Engineer: The target is an EfeO-type cupredoxin-like domain-containing protein from Burkholderiales.

Target sequence: MAAVLALGLYVSQAVAQESPVVSIKEFMFVPMSTTIKAGSTVTWKNLDDEAHSIIAEGGLFRSDALDQNGTFSFRFDKPGVYKVVCGLHPNMKETITVE

Starting minibinder: SEEERRVLKLKRKFIKEAMSILDELIEEELKKKGISGKKGKKKKKKLKRAILFLASKLQNETMEEIQNNPEEFDYEKALEKHKKFYKEQIERIL

Structure prediction before any mutation:
Amino acid sequence: MAAVLALGLYVSQAVAQESPVVSIKEFMFVPMSTTIKAGSTVTWKNLDDEAHSIIAEGGLFRSDALDQNGTFSFRFDKPGVYKVVCGLHPNMKETITVE
Amino acid sequence: SEEERRVLKLKRKFIKEAMSILDELIEEELKKKGISGKKGKKKKKKLKRAILFLASKLQNETMEEIQNNPEEFDYEKALEKHKKFYKEQIERIL
């Protein structure tokens, strides 16, 4: 009886996937550090009128240059710490931590 | 911290000013070559992206200088170094 109820509770639990938005503004990633669960998708949106691009160090992904209001999304499936930079302004850095 | 915020503001100020200089230099050279209008805007955009790719090491070196010695950072000397580099790359490409 109790085991059947516990199994029903486990089945009803939804796995939440996060979809955070990282803004690019004033030559910064905002926020500069983001923590997500594996399976989450991050979306970057360029709010500057300067072009920016989104590049994972180590080559996991590389976006095209984003004009103002341009977006790029990537789903992170593996836990780890990912450093992300702008390819046009390499001083612009952020960290994505995937758990 | 307040110090980290101050350093970030200095980095942003420098980048914005360097981008303005690069824009002006590209516009001047395209005007000298008679390239204007929509074609001029497209060529400027492409050229700016190429120059920024070439300038990445110089930009990182400047950001490290700001990070390591913000109070002794020679802003105008660094800006002139970037301007000289941009002029050289524009002349080489155009």

Analyst: Every structure and binding outcome here is a computational prediction, not an assay result.

Engineer: Would changing asparagine 60 to lysine and methionine 63 to glutamine, both in helix 2, make the binder better?

Analyst: Probably not; the prediction is worse, so the starting design stays. Neither it nor the mutant docks convincingly, leaving no reliable contacts to explain the difference.

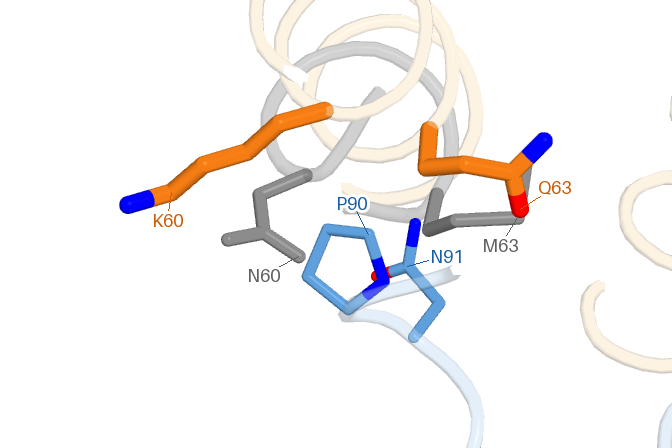
Asparagine 60 to lysine and methionine 63 to glutamine, with old side chains gray, new ones orange, and target Pro90 and Asn91 blue. These views use one predicted model apiece and draw its polar contacts as dashes; the text counts only contacts that most of the models share.

Engineer: How would you categorise phenylalanine 53 to leucine in helix 2: affinity-enhancing, reducing or neutral?

Analyst: Affinity-enhancing, as predicted. The binder now takes up a definite position, with its Leu53 against target Leu88. A smaller, nonaromatic side chain may fit this hydrophobic loop residue more easily. This mutant becomes the best design so far.

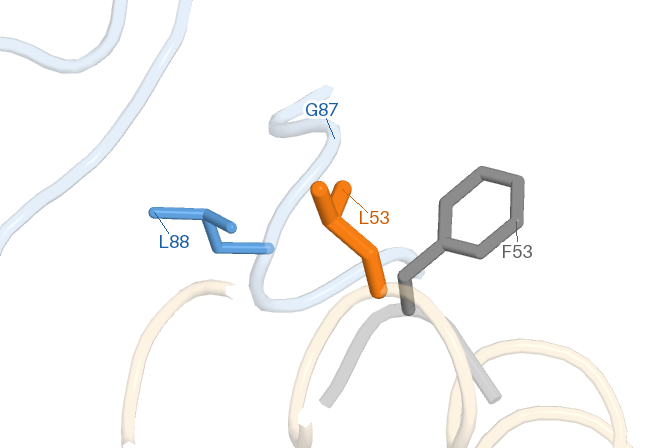
Phenylalanine 53 to leucine, with target Gly87 and Leu88.

Engineer: Is the lysine 48 to arginine mutant predicted to bind more strongly?

Analyst: No, it appears to bind far more weakly. Binder Lys48, in helix 2, forms a salt bridge with target Glu50, while the mutant has no dependable placement. Arginine keeps the positive charge, so its broader tip may be the problem. Lysine stays.

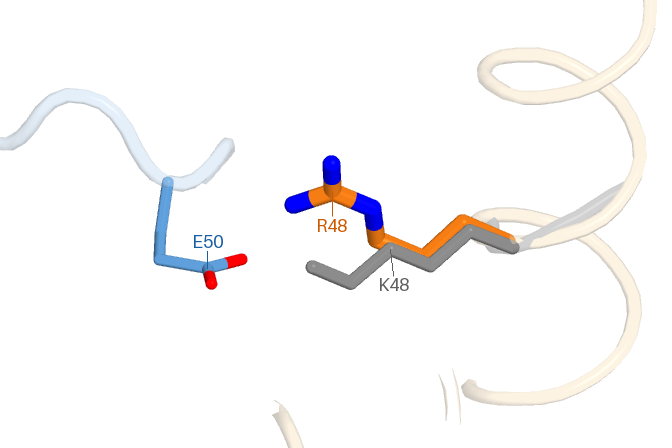
Lysine 48 to arginine, overlaid on the earlier pose, with target Glu50.

Engineer: Any binding benefit from methionine 19 to arginine, in helix 1?

Analyst: None; it's a large predicted liability and is dropped. Binder Met19 rests against target Phe27 and Glu50, and with arginine the docking becomes uncertain. Burying a charge beside the aromatic ring may cost more than pairing with the glutamate could repay.

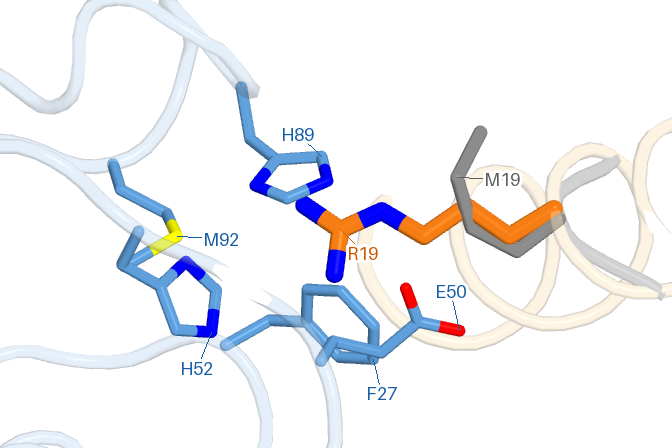
Methionine 19 to arginine, overlaid on the earlier pose, with target Phe27, Glu50 and His89.

Engineer: Would arginine 12 to serine, also in helix 1, improve the binder?

Analyst: Probably not; the prediction looks unchanged, so arginine stays. Binder Arg12 lies against target Met28, whereas serine hydrogen-bonds to the backbone of target Glu26. One interaction may roughly compensate for the other.

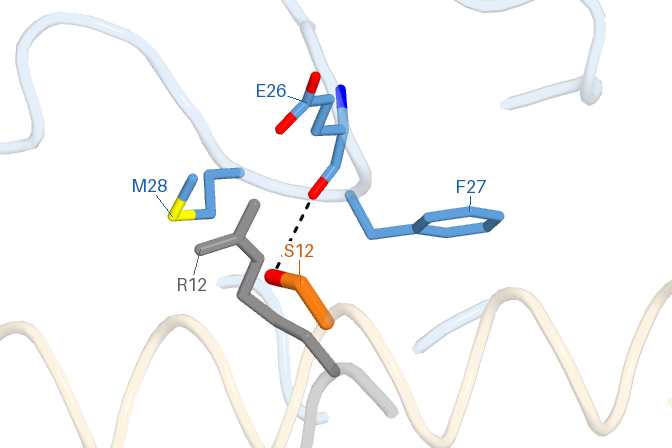
Arginine 12 to serine, with target Glu26, Phe27 and Met28.

Engineer: Which category fits methionine 19 to histidine?

Analyst: Predicted affinity-neutral. Histidine gives up methionine's contact with target Phe27, but touches and hydrogen-bonds to target Glu50 and His89. Binder Ser56 and Gln59 also gain contacts with target Pro90 and His89, respectively. These gains may only offset the lost packing, and methionine is kept.

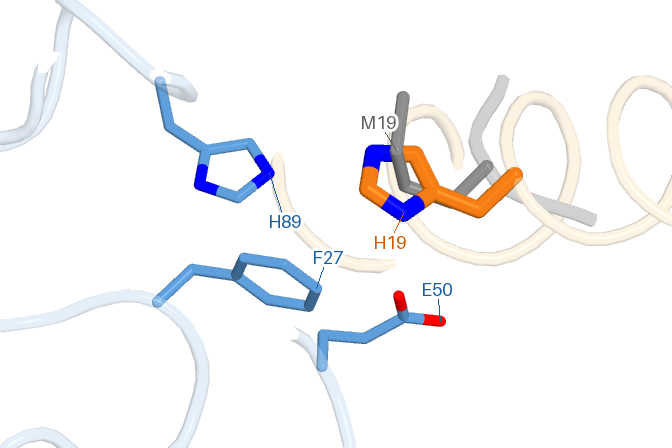
Methionine 19 to histidine, with target Phe27, Glu50 and His89.

Engineer: Is leucine 53 to lysine expected to strengthen binding?

Analyst: No, it appears comparable, and leucine remains. Both side chains lean on target Leu88. The hydrocarbon stretch of lysine can probably stand in for leucine while its charged tip reaches water.

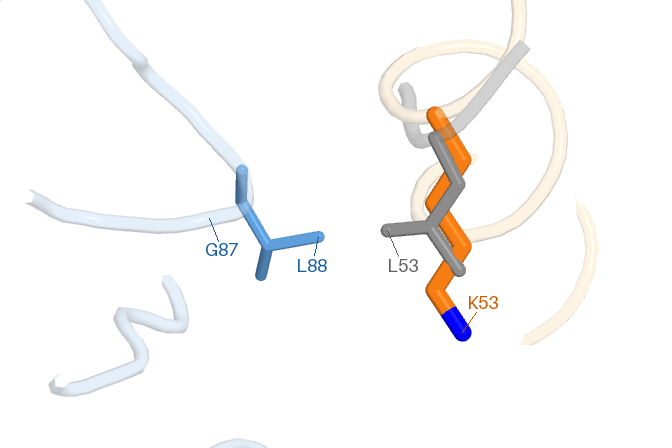
Leucine 53 to lysine, with target Gly87 and Leu88.

Engineer: Any benefit from glutamine 59 to phenylalanine, in helix 2?

Analyst: None; it's modelled as a severe liability. Binder Gln59 sits against target Pro90, but the mutant finds no convincing orientation. A rigid ring may be too bulky beside this loop, so glutamine stays.

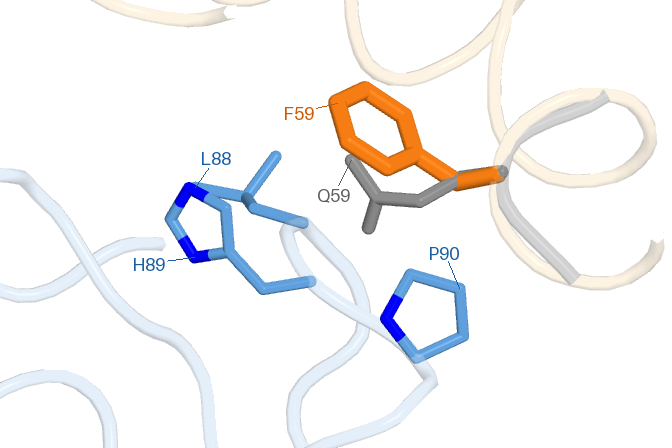
Glutamine 59 to phenylalanine, overlaid on the earlier pose, with target Leu88, His89 and Pro90.

Engineer: Would methionine 19 to leucine make a better binder?

Analyst: Probably not; it is predicted to be worse and is set aside. Methionine reaches target Phe27 and Glu50, while leucine leaves the binder's placement unclear. Since histidine is tolerated, shape probably matters more than hydrophobicity alone, and leucine's forked end may fit poorly.

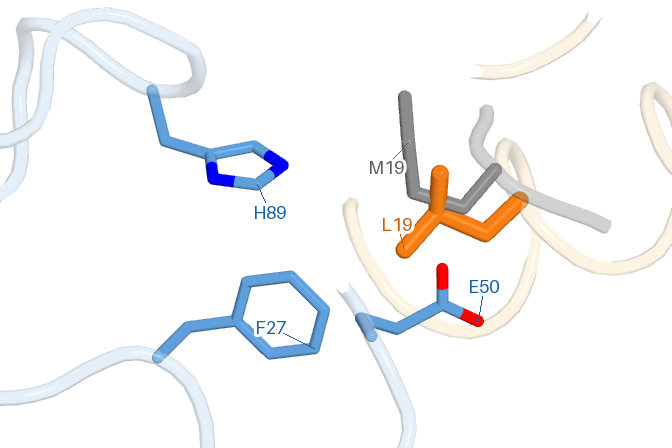
Methionine 19 to leucine, with target Phe27, Glu50 and His89.

Engineer: Categorise arginine 49 to glycine together with leucine 52 to valine.

Analyst: Strongly affinity-reducing in the prediction, so neither is kept. In helix 2, binder Arg49 makes a salt bridge with target Asp67, and binder Leu52 meets target Leu88. The mutant cannot be placed reliably. Glycine may loosen the helix and valine may fall short, but their effects can't be separated.

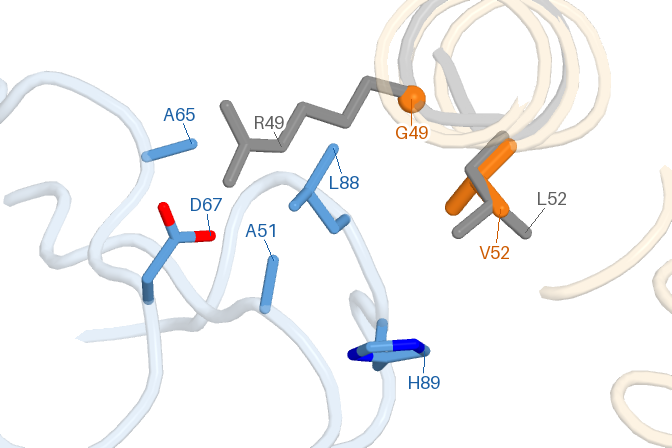
Arginine 49 to glycine and leucine 52 to valine, overlaid on the earlier pose, with target Ala65, Asp67 and Leu88.

Engineer: Is the lysine 11 to valine mutant predicted to bind more tightly?

Analyst: No, it looks about the same, and lysine stays. Either residue at this helix 1 position only grazes target Asn91, which suggests it contributes little.

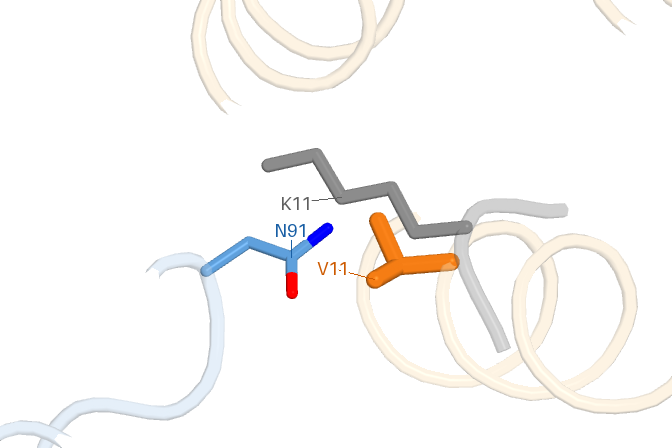
Lysine 11 to valine, with target Asn91.

Engineer: Any binding benefit from isoleucine 15 to leucine, in helix 1?

Analyst: Yes, a large predicted benefit, making this the best design so far. Both residues press against target Phe27, and binder Lys16 actually loses its packing on that ring, so the contacts alone don't explain the gain. Moving the branch farther from the backbone may improve the fit, and leucine generally suits helices better.

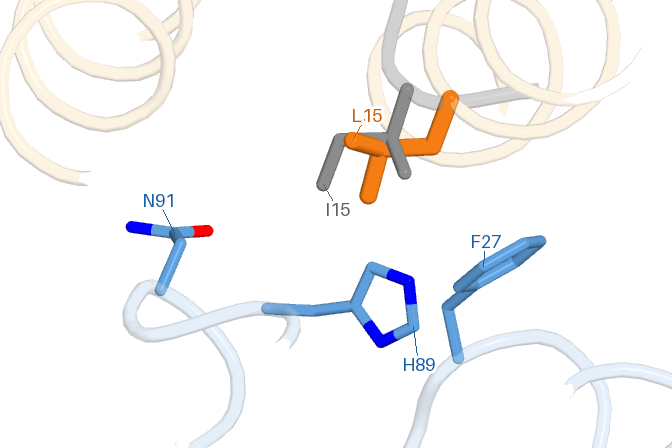
Isoleucine 15 to leucine, with target Phe27, His89 and Asn91.

Engineer: Would leucine 15 to lysine improve on that?

Analyst: Probably not; the prediction is far worse, so leucine stays. Its contact with target Phe27 gives way to an uncertain docking. The aromatic ring seems to need a nonpolar partner here.

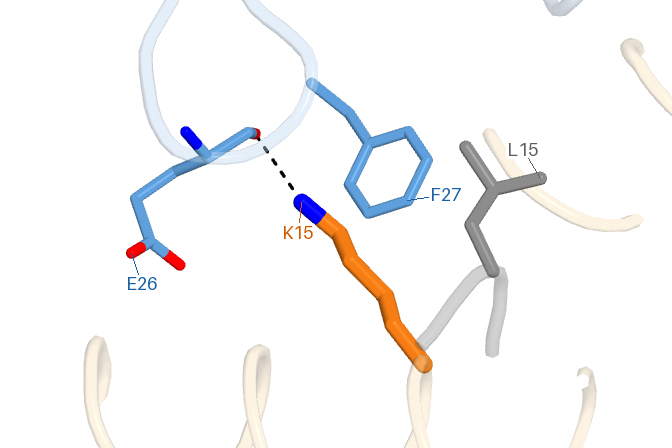
Leucine 15 to lysine, with target Glu26 and Phe27.

Engineer: How would you class lysine 16 to arginine plus asparagine 60 to isoleucine?

Analyst: As affinity-enhancing in the model, and both are carried forward. Binder residue 16, in helix 1, only brushes target Phe27 either way. Binder Ile60 loses asparagine's hydrogen bond to the backbone of target Asn91 but stays against target Pro90. A hydrophobic side chain may suit the proline ring, though neither change can be credited alone.

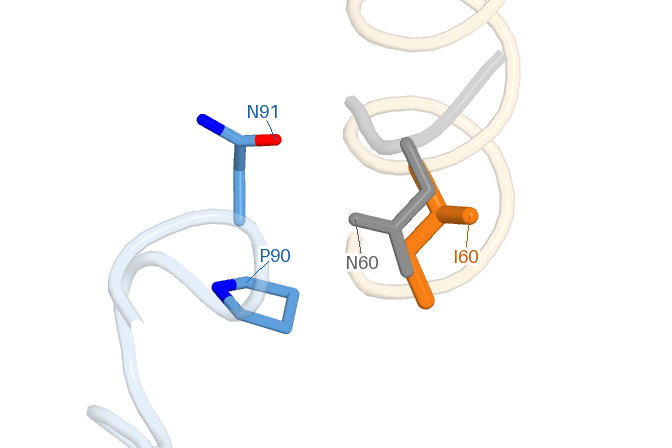
Asparagine 60 to isoleucine, with target Pro90 and Asn91.

Engineer: Is methionine 63 to lysine predicted to give stronger binding?

Analyst: No, it appears much weaker, and methionine is retained. Binder Met63 lies against target Asn91, whereas the mutant has no trustworthy docked position. The two side chains are similarly flexible, so the added charge may be responsible.

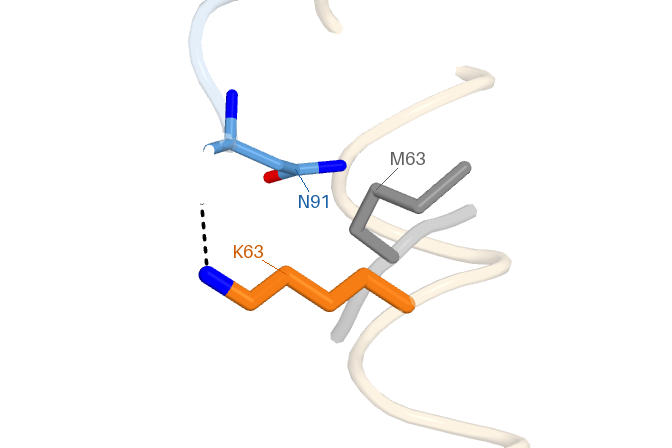
Methionine 63 to lysine, with target Asn91.

Engineer: Any gain from glutamine 59 to asparagine with isoleucine 60 to leucine?

Analyst: No predicted benefit or harm, so neither is adopted. Binder Gln59 touches target His89 in the best design so far; asparagine instead meets target Pro90 and hydrogen-bonds to target Asn91, including its backbone. Binder Leu60 keeps isoleucine's contact with that proline and also reaches target Asn91. Extra contacts need not help, perhaps because polar groups must shed water to make them.

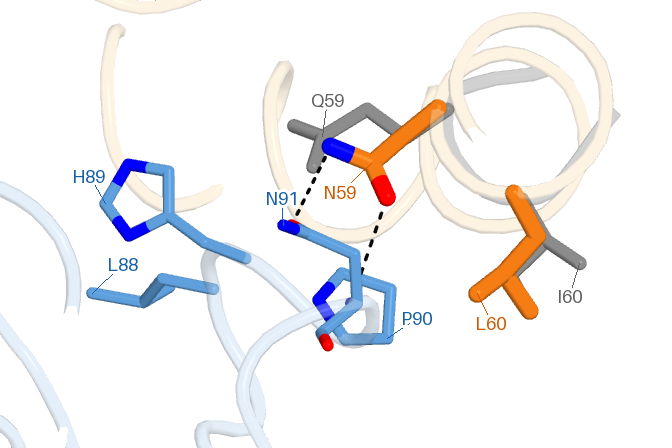
Glutamine 59 to asparagine and isoleucine 60 to leucine, with target His89, Pro90 and Asn91.

Engineer: Would arginine 49 to valine make the binder better?

Analyst: Probably, yes; the prediction improves, and this becomes the best design so far. By this stage binder Arg49 lies against target Ala65 and Leu88, without its earlier salt bridge. Valine keeps only the leucine contact, and may cover that residue more economically than a long, charged chain.

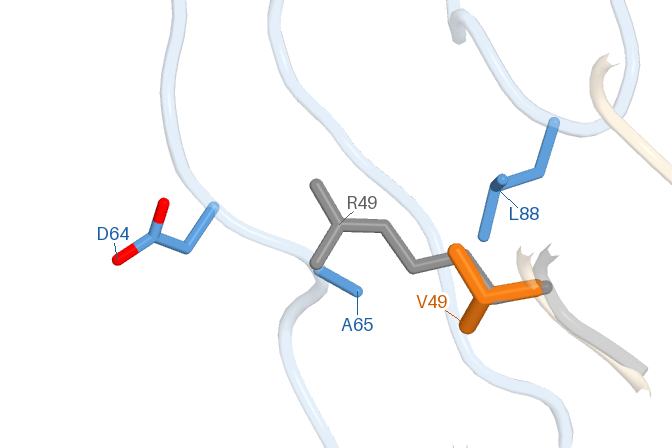
Arginine 49 to valine, with target Asp64, Ala65 and Leu88.

Engineer: With that valine in place, categorise methionine 63 to lysine.

Analyst: Again predicted to be strongly affinity-reducing, so methionine stays. It still contacts target Asn91, and lysine again leaves the docking unresolved. The gain elsewhere on helix 2 apparently cannot compensate.

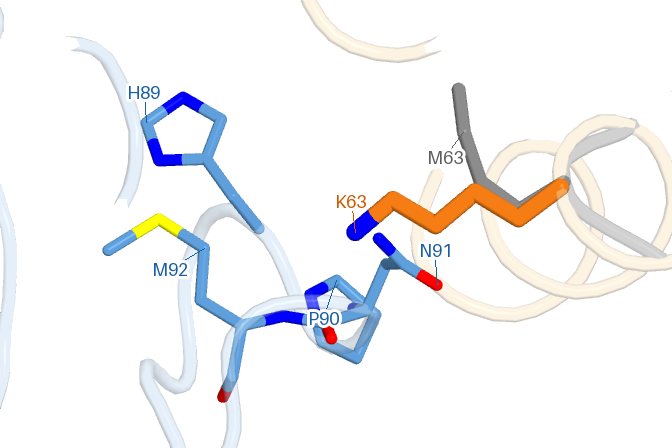
Methionine 63 to lysine, overlaid on the earlier pose, with target Pro90, Asn91 and Met92.

Engineer: Is the mutant with lysine 43 to leucine and serine 56 to glutamate predicted to bind more strongly?

Analyst: No, it appears comparable, and neither helix 2 change is kept. Binder residue 43 makes no lasting target contact in either form. Binder Glu56 packs against target Pro90, which serine only skims, but the pair brings no evident advantage.

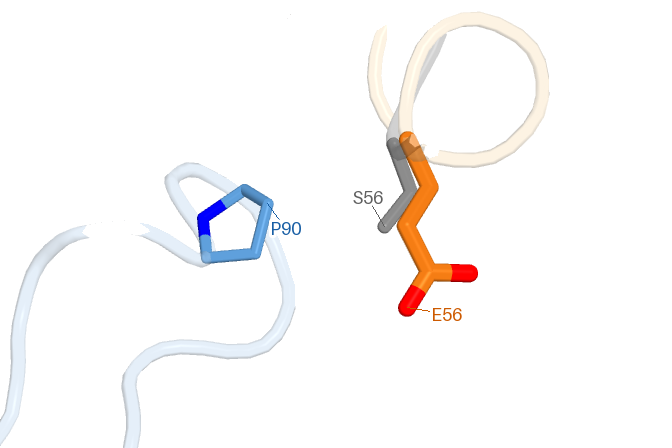
Serine 56 to glutamate, with target Pro90.

Engineer: Which design is best overall?

Analyst: The one combining isoleucine 15 to leucine, lysine 16 to arginine, arginine 49 to valine, phenylalanine 53 to leucine and asparagine 60 to isoleucine. It is predicted to be far better than the start, with a confidently modelled interface.

Its sequence: SEEERRVLKLKRKFLREAMSILDELIEEELKKKGISGKKGKKKKKKLKVAILLLASKLQIETMEEIQNNPEEFDYEKALEKHKKFYKEQIERIL

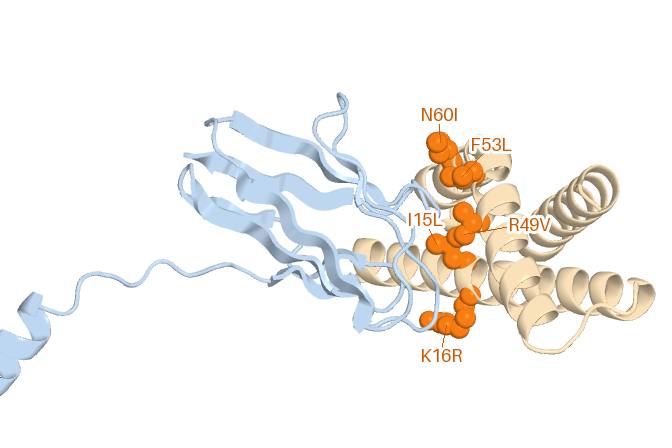
The final complex, with the target pale blue, the binder pale orange and side chains that differ from the start as orange spheres.

Engineer: What does this target want from a binder?

Analyst: The predictions favor well-fitted nonpolar side chains against its loops. From binder helix 1, Leu15 and Met19 cover target Phe27, and Leu8 meets target Met28 on a strand. From binder helix 2, Val49, Leu52 and Leu53 gather around target Leu88, Gln59 and Ile60 rest on target Pro90, and Met63 meets target Asn91.

Polar contacts accompany that packing. Binder Arg12, Lys45 and Lys48 form salt bridges with target Glu26, Asp67 and Glu50, respectively, and binder Gln59 hydrogen-bonds to the backbone of target Leu88. Binder Asp23 sits near target Glu50, a possible repulsion that no mutant tests.

On the binder, the predictions tolerate some variation at 11, 12, 43 and 56, as well as histidine at 19 and lysine at 53. They favor avoiding lysine at 15 or 63, arginine or leucine at 19, arginine at 48, phenylalanine at 53 or 59, and glycine at 49 combined with valine at 52.